The target is a lipoprotein from Rhodobacterales.

Target sequence: MILRIALACTLVATPLMATEWRLKEGDRPLNSSELEALAGRTLTFYDDGRSTYSAGGSFSYTYSPANGGGTAFGTYHIAEDGSICTRFRNGLGRCDLYVLNGTRMLLITETGERYPVRPE

Starting nanobody (VHH), numbered sequentially along its chain: QVQLQESGGGLVQAGGSLRLSCAASGSTVSKYRMGWYRQAPGKQRELVAVIEDESTNYADSVKGRFTISRDNAKNTVYLQMDSLRPEDTAVYYCNALEPFYGLKDYWGQGTQVTVSS

Here is the predicted structure of the unmutated complex.
């Protein structure tokens, strides 16, 4: 009588897929209400470039004069990880994370670059 | 990473023309806000022209004389320079700027343009 050994297949739970943002001490990601409040705002970065967020998910970016000026248009949404994901008319897209560190707001890119937003 | 190589610089008399070329490799020019910048001796590098998609913009000092263009099939950006003046004398640099937030860019080595009076 041949004994058949059943091979137990252990299920390995896949962790939830999340972008690992490169935070520094004191960084606090914006919460849901702060992210929703971006609608209707224009944020000016320290290089004088500007992001404009509209209700309904429209987005624009205006280049500083040093970068040649002009405005690019697209859409945005708030991702599940709290990042802002944009898609532009040319089909390019990116996600970025807004944080507060003390009273200063910063944008953090997926590769960890940090861009301060000017206070209003 | 995109690599950029400029060509077409040289010596030209005032009122003459040159066409600069910026050949790209490692990526496609259509993914970037492409630009030409220049640096004269003792001066800061300054914008000359930019192109992104179908949109162009120029420094006031070159409007009407210079034309930026792009040939995606050749992966090349051009600067047509007409009605050249001695004050256009500079090293001209090609730049590829990752779109929006404007913070990651790539530069060529530059090509010298010298305009004699």
């Amino acid at each position: 009588m041949i004994l058949r050994i059943a091979l137990a297949c252990t299920l390995v739970a896949t962790p939830l897929m999340a972008t690992e943002w490169r935070l520094k001490e004191g960084d606090r990601p914006l919460n849901s209400s702060e992210l929703e409040a971006l609608a209707g705002r224009t944020l000016t970065f320290y290089d004088d470039g500007r992001s404009t967020y509209s209700a309904g998910g429209s987005f624009s970016y205006t280049y500083s004069p040093a970068n040649g000026g002009g405005t690019a248009f697209g859409t945005y949404h708030i991702a599940e990880d709290g990042s802002i994901c944009t898609r532009f008319r040319n089909g390019l897209g990116r996600c970025d994370l807004y944080v507060l560190n003390g009273t200063r707001m910063l944008l953090i890119t997926e590769t960890g670059e940090r861009y301060p937003v000017r206070p209003e | 990473q995109v690599q950029l190589q400029e060509s077409g610089g040289g010596l030209v008399q005032a009122g003459g023309s040159l066409r600069l070329s910026c050949a790209a490799s490692g990526s496609t020019v259509s993914k970037y806000r492409m630009g030409w910048y220049r640096q004269a001796p003792g001066k800061q590098r300054e914008l000359v022209a930019v192109i992104e998609d179908e949109s162009t913009n120029y420094a006031d000092s070159v409007k009407g004389r210079f034309t930026i263009s792009r040939d995606n099939a050749k992966n090349t950006v051009y600067l047509q320079m007409d009605s050249l003046r001695p004050e256009d004398t500079a090293v001209y640099y090609c730049n590829a700027l990752e779109p929006f937030y404007g913070l990651k860019d790539y530069w060529g080595q530059g090509t010298q343009v010298t305009v004699s009076s």

All structures and binding outcomes described here are computational estimates, and none has been measured.

The first mutant combines K31I in the binder's CDR1 with P99F in CDR3, and it is predicted to destabilize the complex. In the starting design, Lys31 only grazes the target's Leu92, and Pro99 lies at the edge of target Tyr63 and Arg94. Larger hydrophobic surfaces might seem a way to tighten these loose contacts, but the mutant cannot be placed reliably on the target. Either substitution could be responsible, and neither is kept.

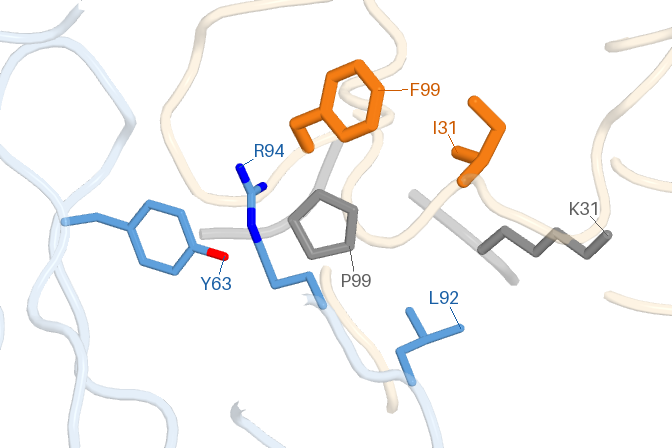
P99F and K31I overlaid on the earlier pose near target Tyr63, Leu92 and Arg94, with old side chains gray, new ones orange and target residues blue. Only one of the repeated predictions is pictured each time, with dashes for its possible hydrogen bonds; the text goes by what most predictions agree on, which may be fewer bonds.

Two CDR3 substitutions, L97A and Y101E, are together predicted to stabilize the complex. Ala97 gives up the leucine's packing against target Tyr63 and Asn67. Tyr101 lay against target Phe45, Tyr61, Arg94 and Leu107, whereas Glu101 rests on Phe45 and Tyr115 and hydrogen-bonds to Arg94 through its backbone, although it brings a like charge near Asp47.

The binder also shifts. Its Val50 leaves target Gly68 and its Phe100 loses contacts with Tyr61 and Tyr63. In exchange, the backbone of binder Lys31 bonds to target Asn90, framework Tyr37 bonds to Asn67, and Glu98 meets Leu92. The gain may owe more to this new seating than to either side chain. The mutant becomes the best design so far.

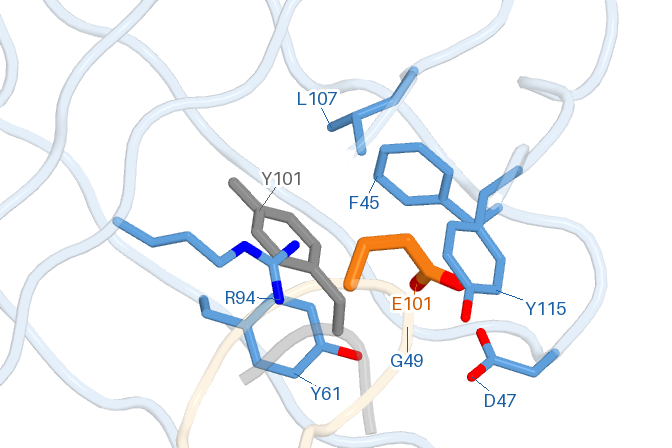
Y101E among target Phe45, Asp47, Tyr61, Arg94, Leu107 and Tyr115.

With D53W in CDR2, the prediction is a strongly destabilized complex. Binder Asp53 has no persistent contact with the target, yet with tryptophan there, no dependable binding mode emerges. Lost contacts cannot explain this, though the bulky ring may crowd the nearby target loop or disturb CDR2 itself. Asp53 stays.

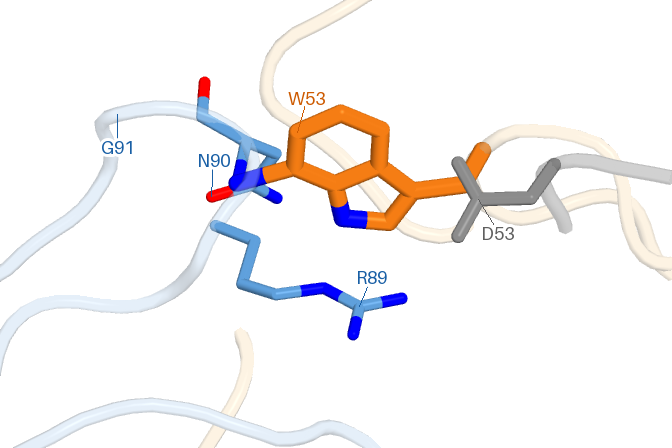
D53W near target Arg89, Asn90 and Gly91.

The next mutant carries F100Q and E101P in CDR3 and is predicted to stabilize the complex. Phe100 lay against target Phe88, Gly93 and Arg94, while Gln100 both leans on Arg94 and hydrogen-bonds to it. Pro101 retains the backbone bond to Arg94 and settles against target Phe45, Tyr61 and Leu107. A compact nonpolar ring plausibly suits this hydrophobic patch, and it removes the negative charge beside target Asp47, but the two substitutions cannot be credited separately. Both join Ala97 in the best design so far.

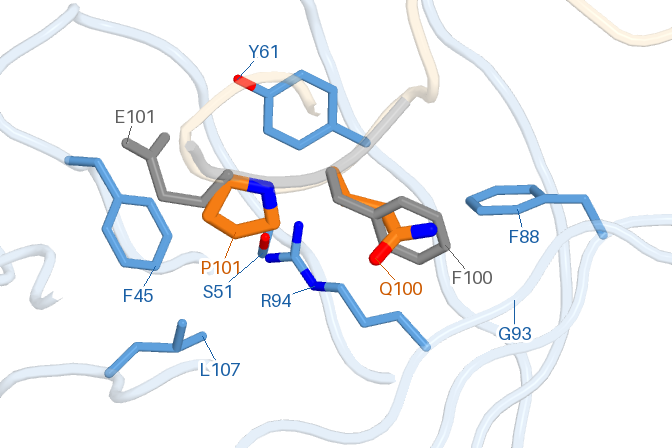
E101P and F100Q with target Phe45, Tyr61, Phe88, Arg94 and Leu107.

Placing two aspartates in CDR3, P99D and G102D, is predicted to destabilize the complex greatly. Binder Pro99 now nestles among target Tyr61, Tyr63, Ala72 and Phe88. Asp99 keeps much of this packing and adds hydrogen bonding to Tyr63 and a salt bridge to Arg89. Where Gly102 hardly met the target, Asp102 pairs with Arg94 and bonds to Tyr115. However, binder Glu52 loses target Tyr63, and Pro101 loses Leu107. The new polar contacts may not repay these losses and the cost of stripping water from charged groups, and the pair is dropped.

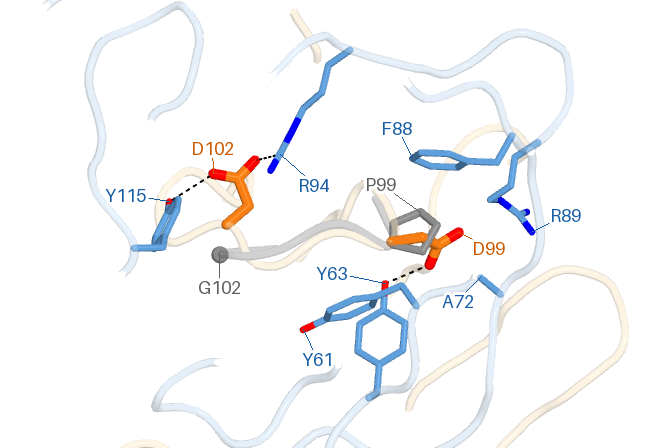
P99D and G102D with target Tyr61, Tyr63, Phe88, Arg89, Arg94 and Tyr115.

A large predicted destabilization follows R33L in CDR1 combined with K104R in CDR3. Binder Arg33 lies against target Tyr63 and hydrogen-bonds to the backbone of Asn67 and Gly69. Leucine preserves the packing but has no side-chain donor for that loop. Arg104 reaches target Thr111 and Glu113, yet also puts positive charge close to Arg94, which the lysine only brushed. The lost loop bonds are a likely cause, perhaps compounded by repulsion, and neither change is retained.

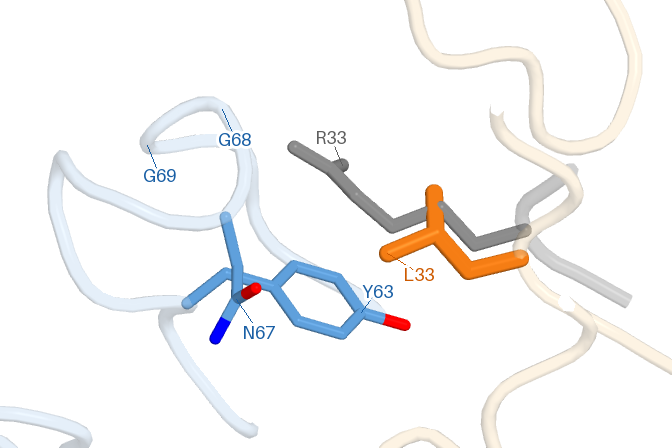
R33L beside target Tyr63, Asn67, Gly68 and Gly69.

The combination of E52N in CDR2 and Q100Y in CDR3 is predicted to destabilize the complex severely. Binder Glu52 packs and hydrogen-bonds with target Tyr63, and Gln100 does the same with Arg94. The mutant has no trustworthy modelled position in which to examine their replacements. Asparagine may be too short to reach Tyr63, or tyrosine too bulky for its site. The best design so far is unchanged.

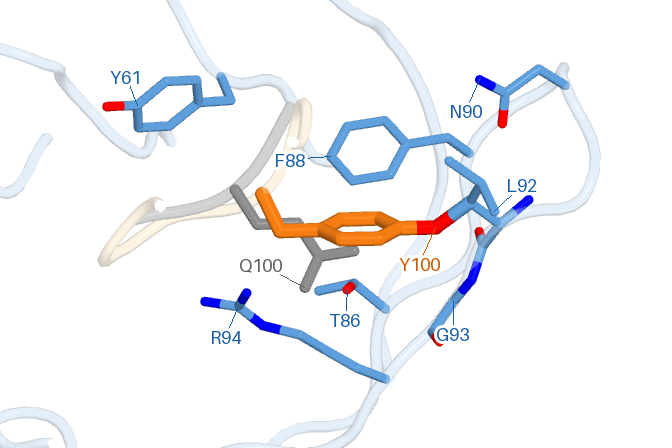
Q100Y near target Tyr61, Thr86, Phe88 and Arg94.

Pairing E52I with the CDR3 substitution L103K is predicted to destabilize the complex. Ile52 touches target Tyr63 and Gly70 but cannot replace the glutamate's hydrogen bond. Leu103 rested on target Tyr61, Tyr63 and Asn67, whereas Lys103 contacts Glu113 and Tyr115 instead. Some packing is gained elsewhere, but binder Arg33 and Tyr37 lose their bonds to target Gly69 and Asn67, respectively. A looser hold on Tyr63 and the adjoining loop probably outweighs the gains, and the mutant is set aside.

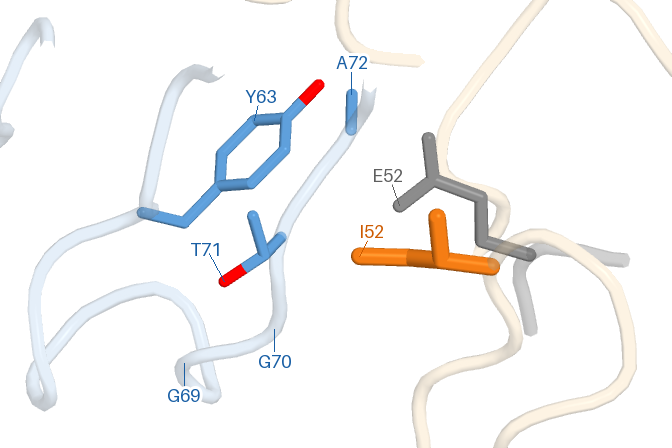
E52I beside target Tyr63, Gly69, Gly70 and Ala72.

N57Y in CDR2 together with P101M is predicted to leave the complex much less stable. Binder Asn57 hydrogen-bonds to the backbone of target Gly68, which tyrosine merely skims. Met101 keeps target Phe45 but trades the proline's packing with Tyr61 and Leu107 for Asp47 and Tyr115, and its backbone bond moves from Arg94 to Tyr61. Binder Glu52 and Pro99 both lose target Tyr63. The larger side chains appear to disturb the fit beyond their own sites, and neither is adopted.

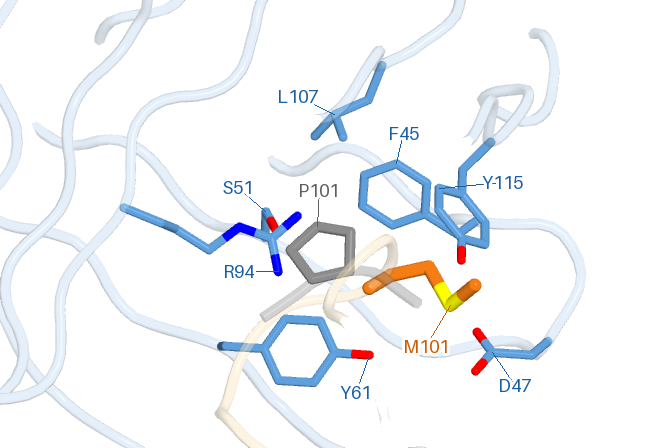
P101M among target Phe45, Asp47, Tyr61, Arg94, Leu107 and Tyr115.

When R33L and P99F are combined, the complex is predicted to be strongly destabilized. No clear docking arrangement is found. The mutant removes both the arginine that bonds to the target's Asn67 to Gly69 loop and the proline that fits among target Tyr61, Tyr63, Ala72 and Phe88. Each substitution has already appeared in an unfavorable pair, which casts suspicion on both without isolating either. Both are discarded.

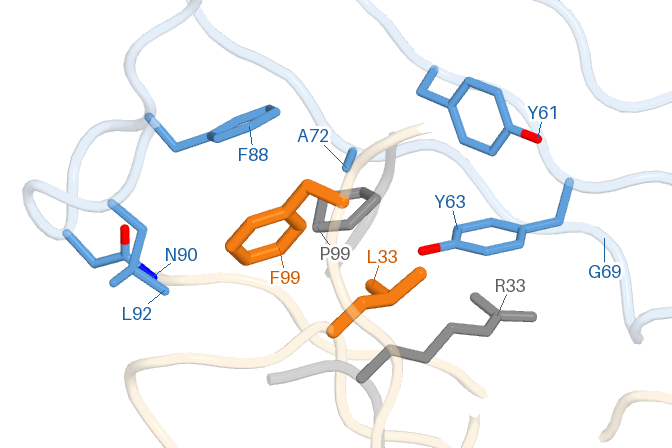
P99F and R33L near target Tyr61, Tyr63, Gly69, Ala72 and Phe88.

The single CDR2 substitution V50E is predicted to destabilize the complex sharply. Binder Val50 makes only glancing contact with target Asn67 and Gly68, but the glutamate mutant finds no well-defined position on the target. A carboxylate here may be partly shielded from water and face backbone carbonyls with no positive partner. Valine is kept.

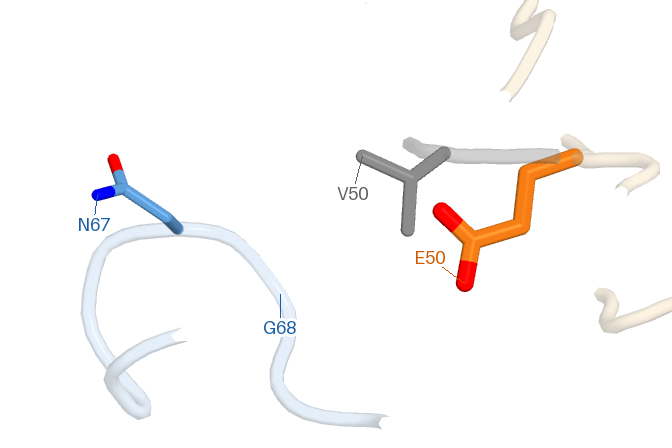
V50E beside target Asn67 and Gly68.

P99R on its own brings a major predicted loss of complex stability. Arg99 still touches target Phe88 and gains a hydrogen bond to Asn90, but it gives up the proline's contacts with Tyr61, Tyr63 and Ala72. Despite new bonds elsewhere, binder Tyr32, Tyr37 and Pro101 lose target Leu92, Asn67 and Leu107, respectively. Read alongside the phenylalanine and aspartate mutants, this suggests that the site favors a small, uncharged ring that also constrains CDR3. Pro99 remains.

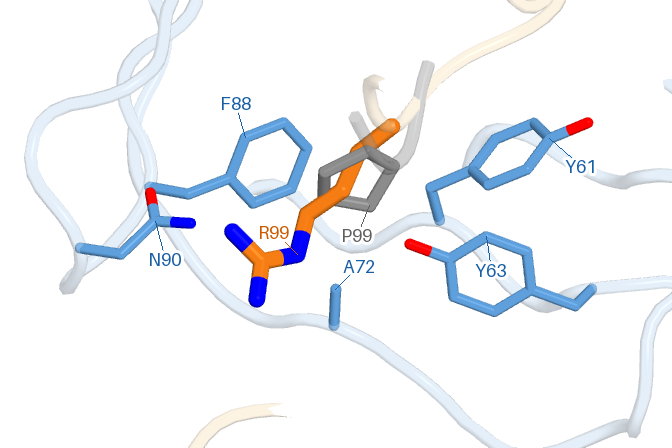
P99R among target Tyr61, Tyr63, Ala72, Phe88 and Asn90.

In CDR1, Y32L is predicted to destabilize the complex. Binder Tyr32 rests against target Leu92, while the shorter leucine scarcely reaches it. Hydrophobic character alone seems insufficient, and the reach and broad face of the ring probably matter. The tyrosine is retained.

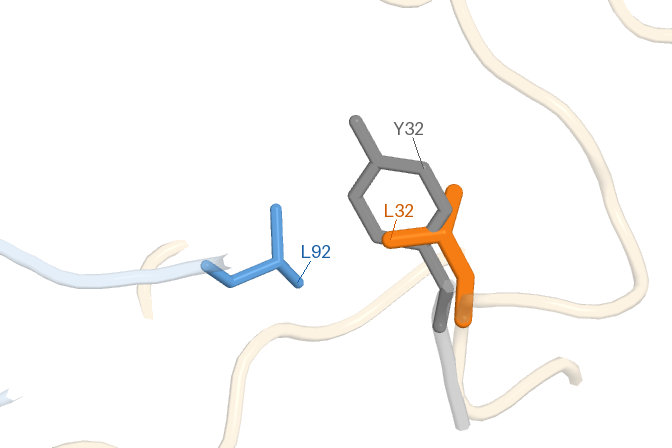
Y32L beside target Leu92.

The CDR3 mutant bearing P101H and L103I is predicted to be far less stable in complex with the target. His101 keeps target Phe45, Tyr61 and the backbone bond to Arg94, and it adds Tyr115 and a hydrogen bond to Asp47, though it loses Leu107. Ile103 abandons the leucine's contacts with target Tyr61, Tyr63 and Asn67 and only brushes Arg94. Binder Glu52 and Pro99 also lose Tyr63 and Tyr61, respectively. The histidine's gains apparently cannot offset poorer coverage of these target tyrosines, so both substitutions are left behind.

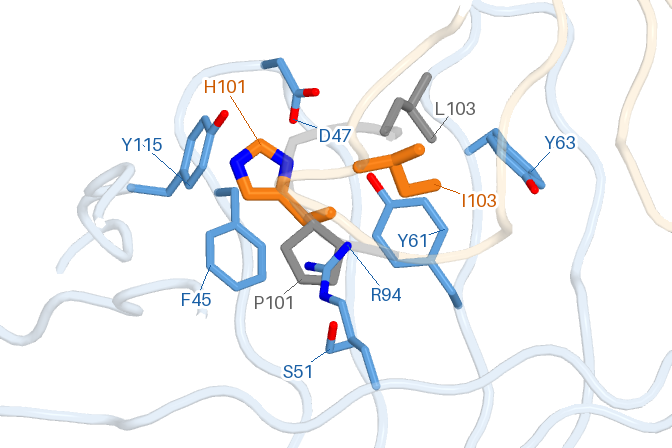
P101H and L103I with target Phe45, Asp47, Tyr61, Tyr63, Arg94 and Tyr115.

V50D is predicted to destabilize the complex greatly. Aspartate is close in size to the binder's valine, which sits lightly against target Asn67 and Gly68, yet the model yields no credible bound arrangement. Since glutamate behaves the same way, negative charge is a likelier problem than length. Val50 again stays.

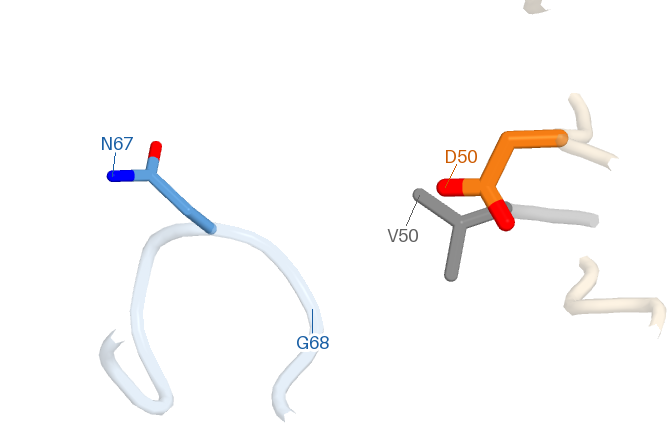
V50D beside target Asn67 and Gly68.

Predicted stability of the complex falls with Y32F and P101S. Phe32 preserves the tyrosine's contact with target Leu92. Ser101 packs against target Tyr61 and bonds to it through the backbone, but lacks the proline's contacts with Phe45, Leu107 and Arg94. The binder shifts, forming some new contacts while its Glu52 loses target Tyr63 and its Glu98 loses Leu92. The serine is the more likely cause, although the pair does not prove it. Neither is carried forward.

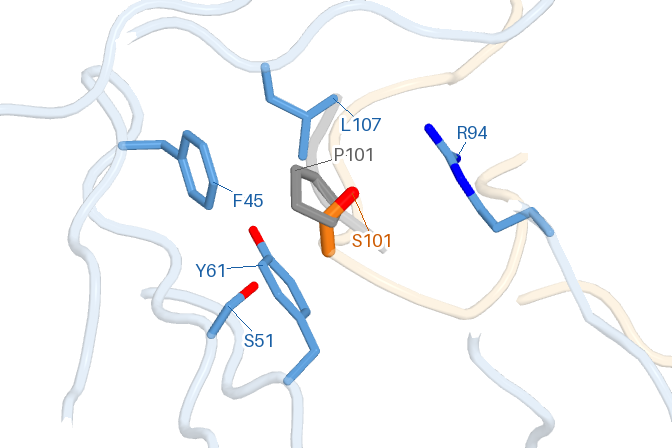
P101S among target Phe45, Ser51, Tyr61, Arg94 and Leu107.

Two conservative CDR2 substitutions, V50L and D53E, are predicted to destabilize the complex. Leu50 presses more closely on target Gly68 than valine did, and Glu53, like the aspartate, makes no lasting contact. Elsewhere, binder Tyr37 loses its bond to target Asn67, Leu103 leaves Tyr61, and Gln100 switches its hydrogen bond from Arg94 to Thr86. The extra bulk at position 50 may nudge the partners out of register. The best design so far stands.

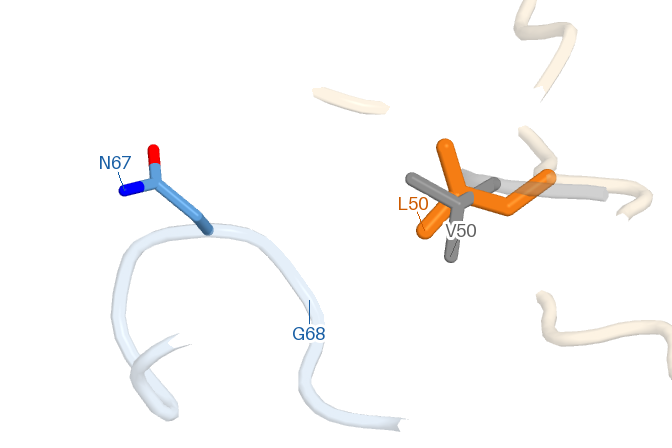
V50L beside target Asn67 and Gly68.

R33P with G102F is predicted to destabilize the complex heavily. Proline cannot supply binder Arg33's bonds to the backbone of target Asn67 and Gly69, and it may distort CDR1. Phenylalanine adds bulk where Gly102 lay lightly beside target Asp47 and Tyr115, and it restricts the backbone angles available to CDR3. The mutant's placement is too uncertain to tell these effects apart, and it is not kept.

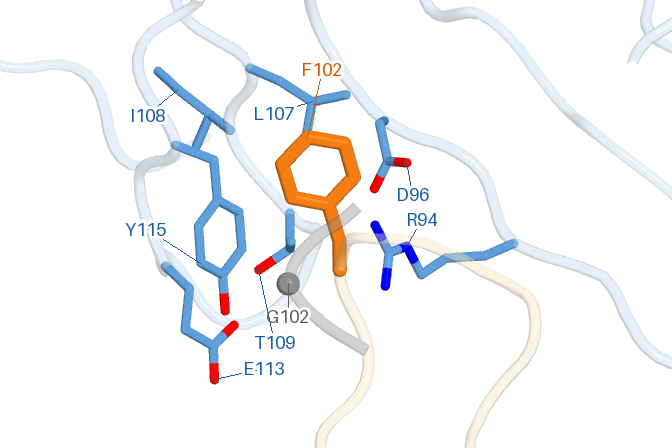
G102F overlaid on the earlier pose near target Arg94, Leu107, Glu113 and Tyr115.

Removing a CDR3 side chain with Q100G is predicted to stabilize the complex. The glutamine's packing and hydrogen bond with target Arg94 disappear, and Gly100 only grazes Tyr61, Phe88 and Arg94. Binder Pro99 also loses target Tyr63, and Leu103 loses Tyr61, so the contacts do not explain the gain. Glycine may relieve crowding or ease the turn between Pro99 and Pro101. The substitution is kept.

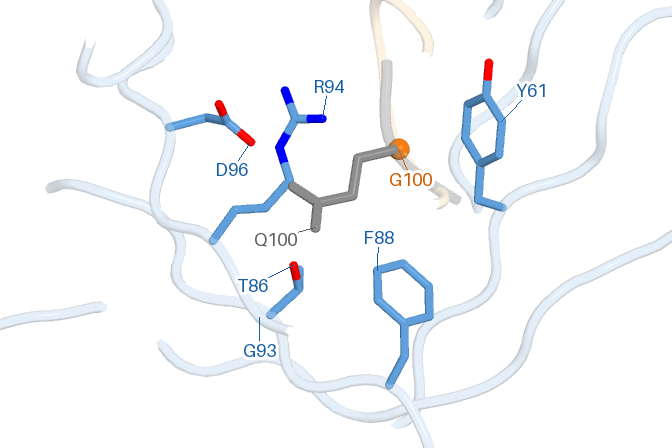
Q100G near target Tyr61, Thr86, Phe88 and Arg94.

This mutant is the best design overall. It differs from the start by L97A, F100G and Y101P, all in CDR3, and is predicted to form a much more stable complex with a confidently modelled interface.

Final sequence: QVQLQESGGGLVQAGGSLRLSCAASGSTVSKYRMGWYRQAPGKQRELVAVIEDESTNYADSVKGRFTISRDNAKNTVYLQMDSLRPEDTAVYYCNAAEPGPGLKDYWGQGTQVTVSS

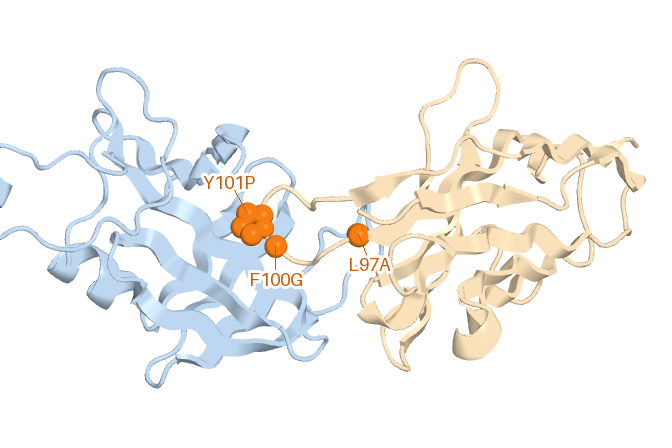
The whole final complex, with the target pale blue, the binder pale orange and the side chains that differ from the start as orange spheres.

Against this target, the predictions favor a compact CDR3 fitted to an aromatic, largely nonpolar surface. Binder Pro99 covers target Ala72 and Phe88, while Pro101 covers Phe45, Tyr61 and Leu107 and bonds to Arg94 through its backbone. Leu103 supplies nonpolar packing against target Tyr63 and Asn67. Small residues accompany these contacts, with alanine at binder position 97 and glycine at 100 and 102, although only the benefit of Gly100 is shown in isolation.

The target's Tyr63 and the neighboring glycine-rich loop appear to need well-placed hydrogen-bonding side chains. Binder Arg33 and Asn57 engage the loop backbone, Tyr37 bonds to target Asn67, and Glu52 bonds to Tyr63. At target Leu92, the models favor an aromatic ring at binder position 32, supported by Glu98 and by Lys31, whose backbone also bonds to target Asn90.

The predictions argue against negative charge at binder position 50, tryptophan at 53, leucine at 32, and bulky or charged replacements for Pro99. Mutants that replace Arg33, Glu52, Asn57, Pro101 or Leu103 are also disfavored, though each carries a second substitution. New salt bridges or hydrogen bonds are not predicted to help when they come at the expense of the fit around the target's Tyr61, Tyr63 and adjoining loop.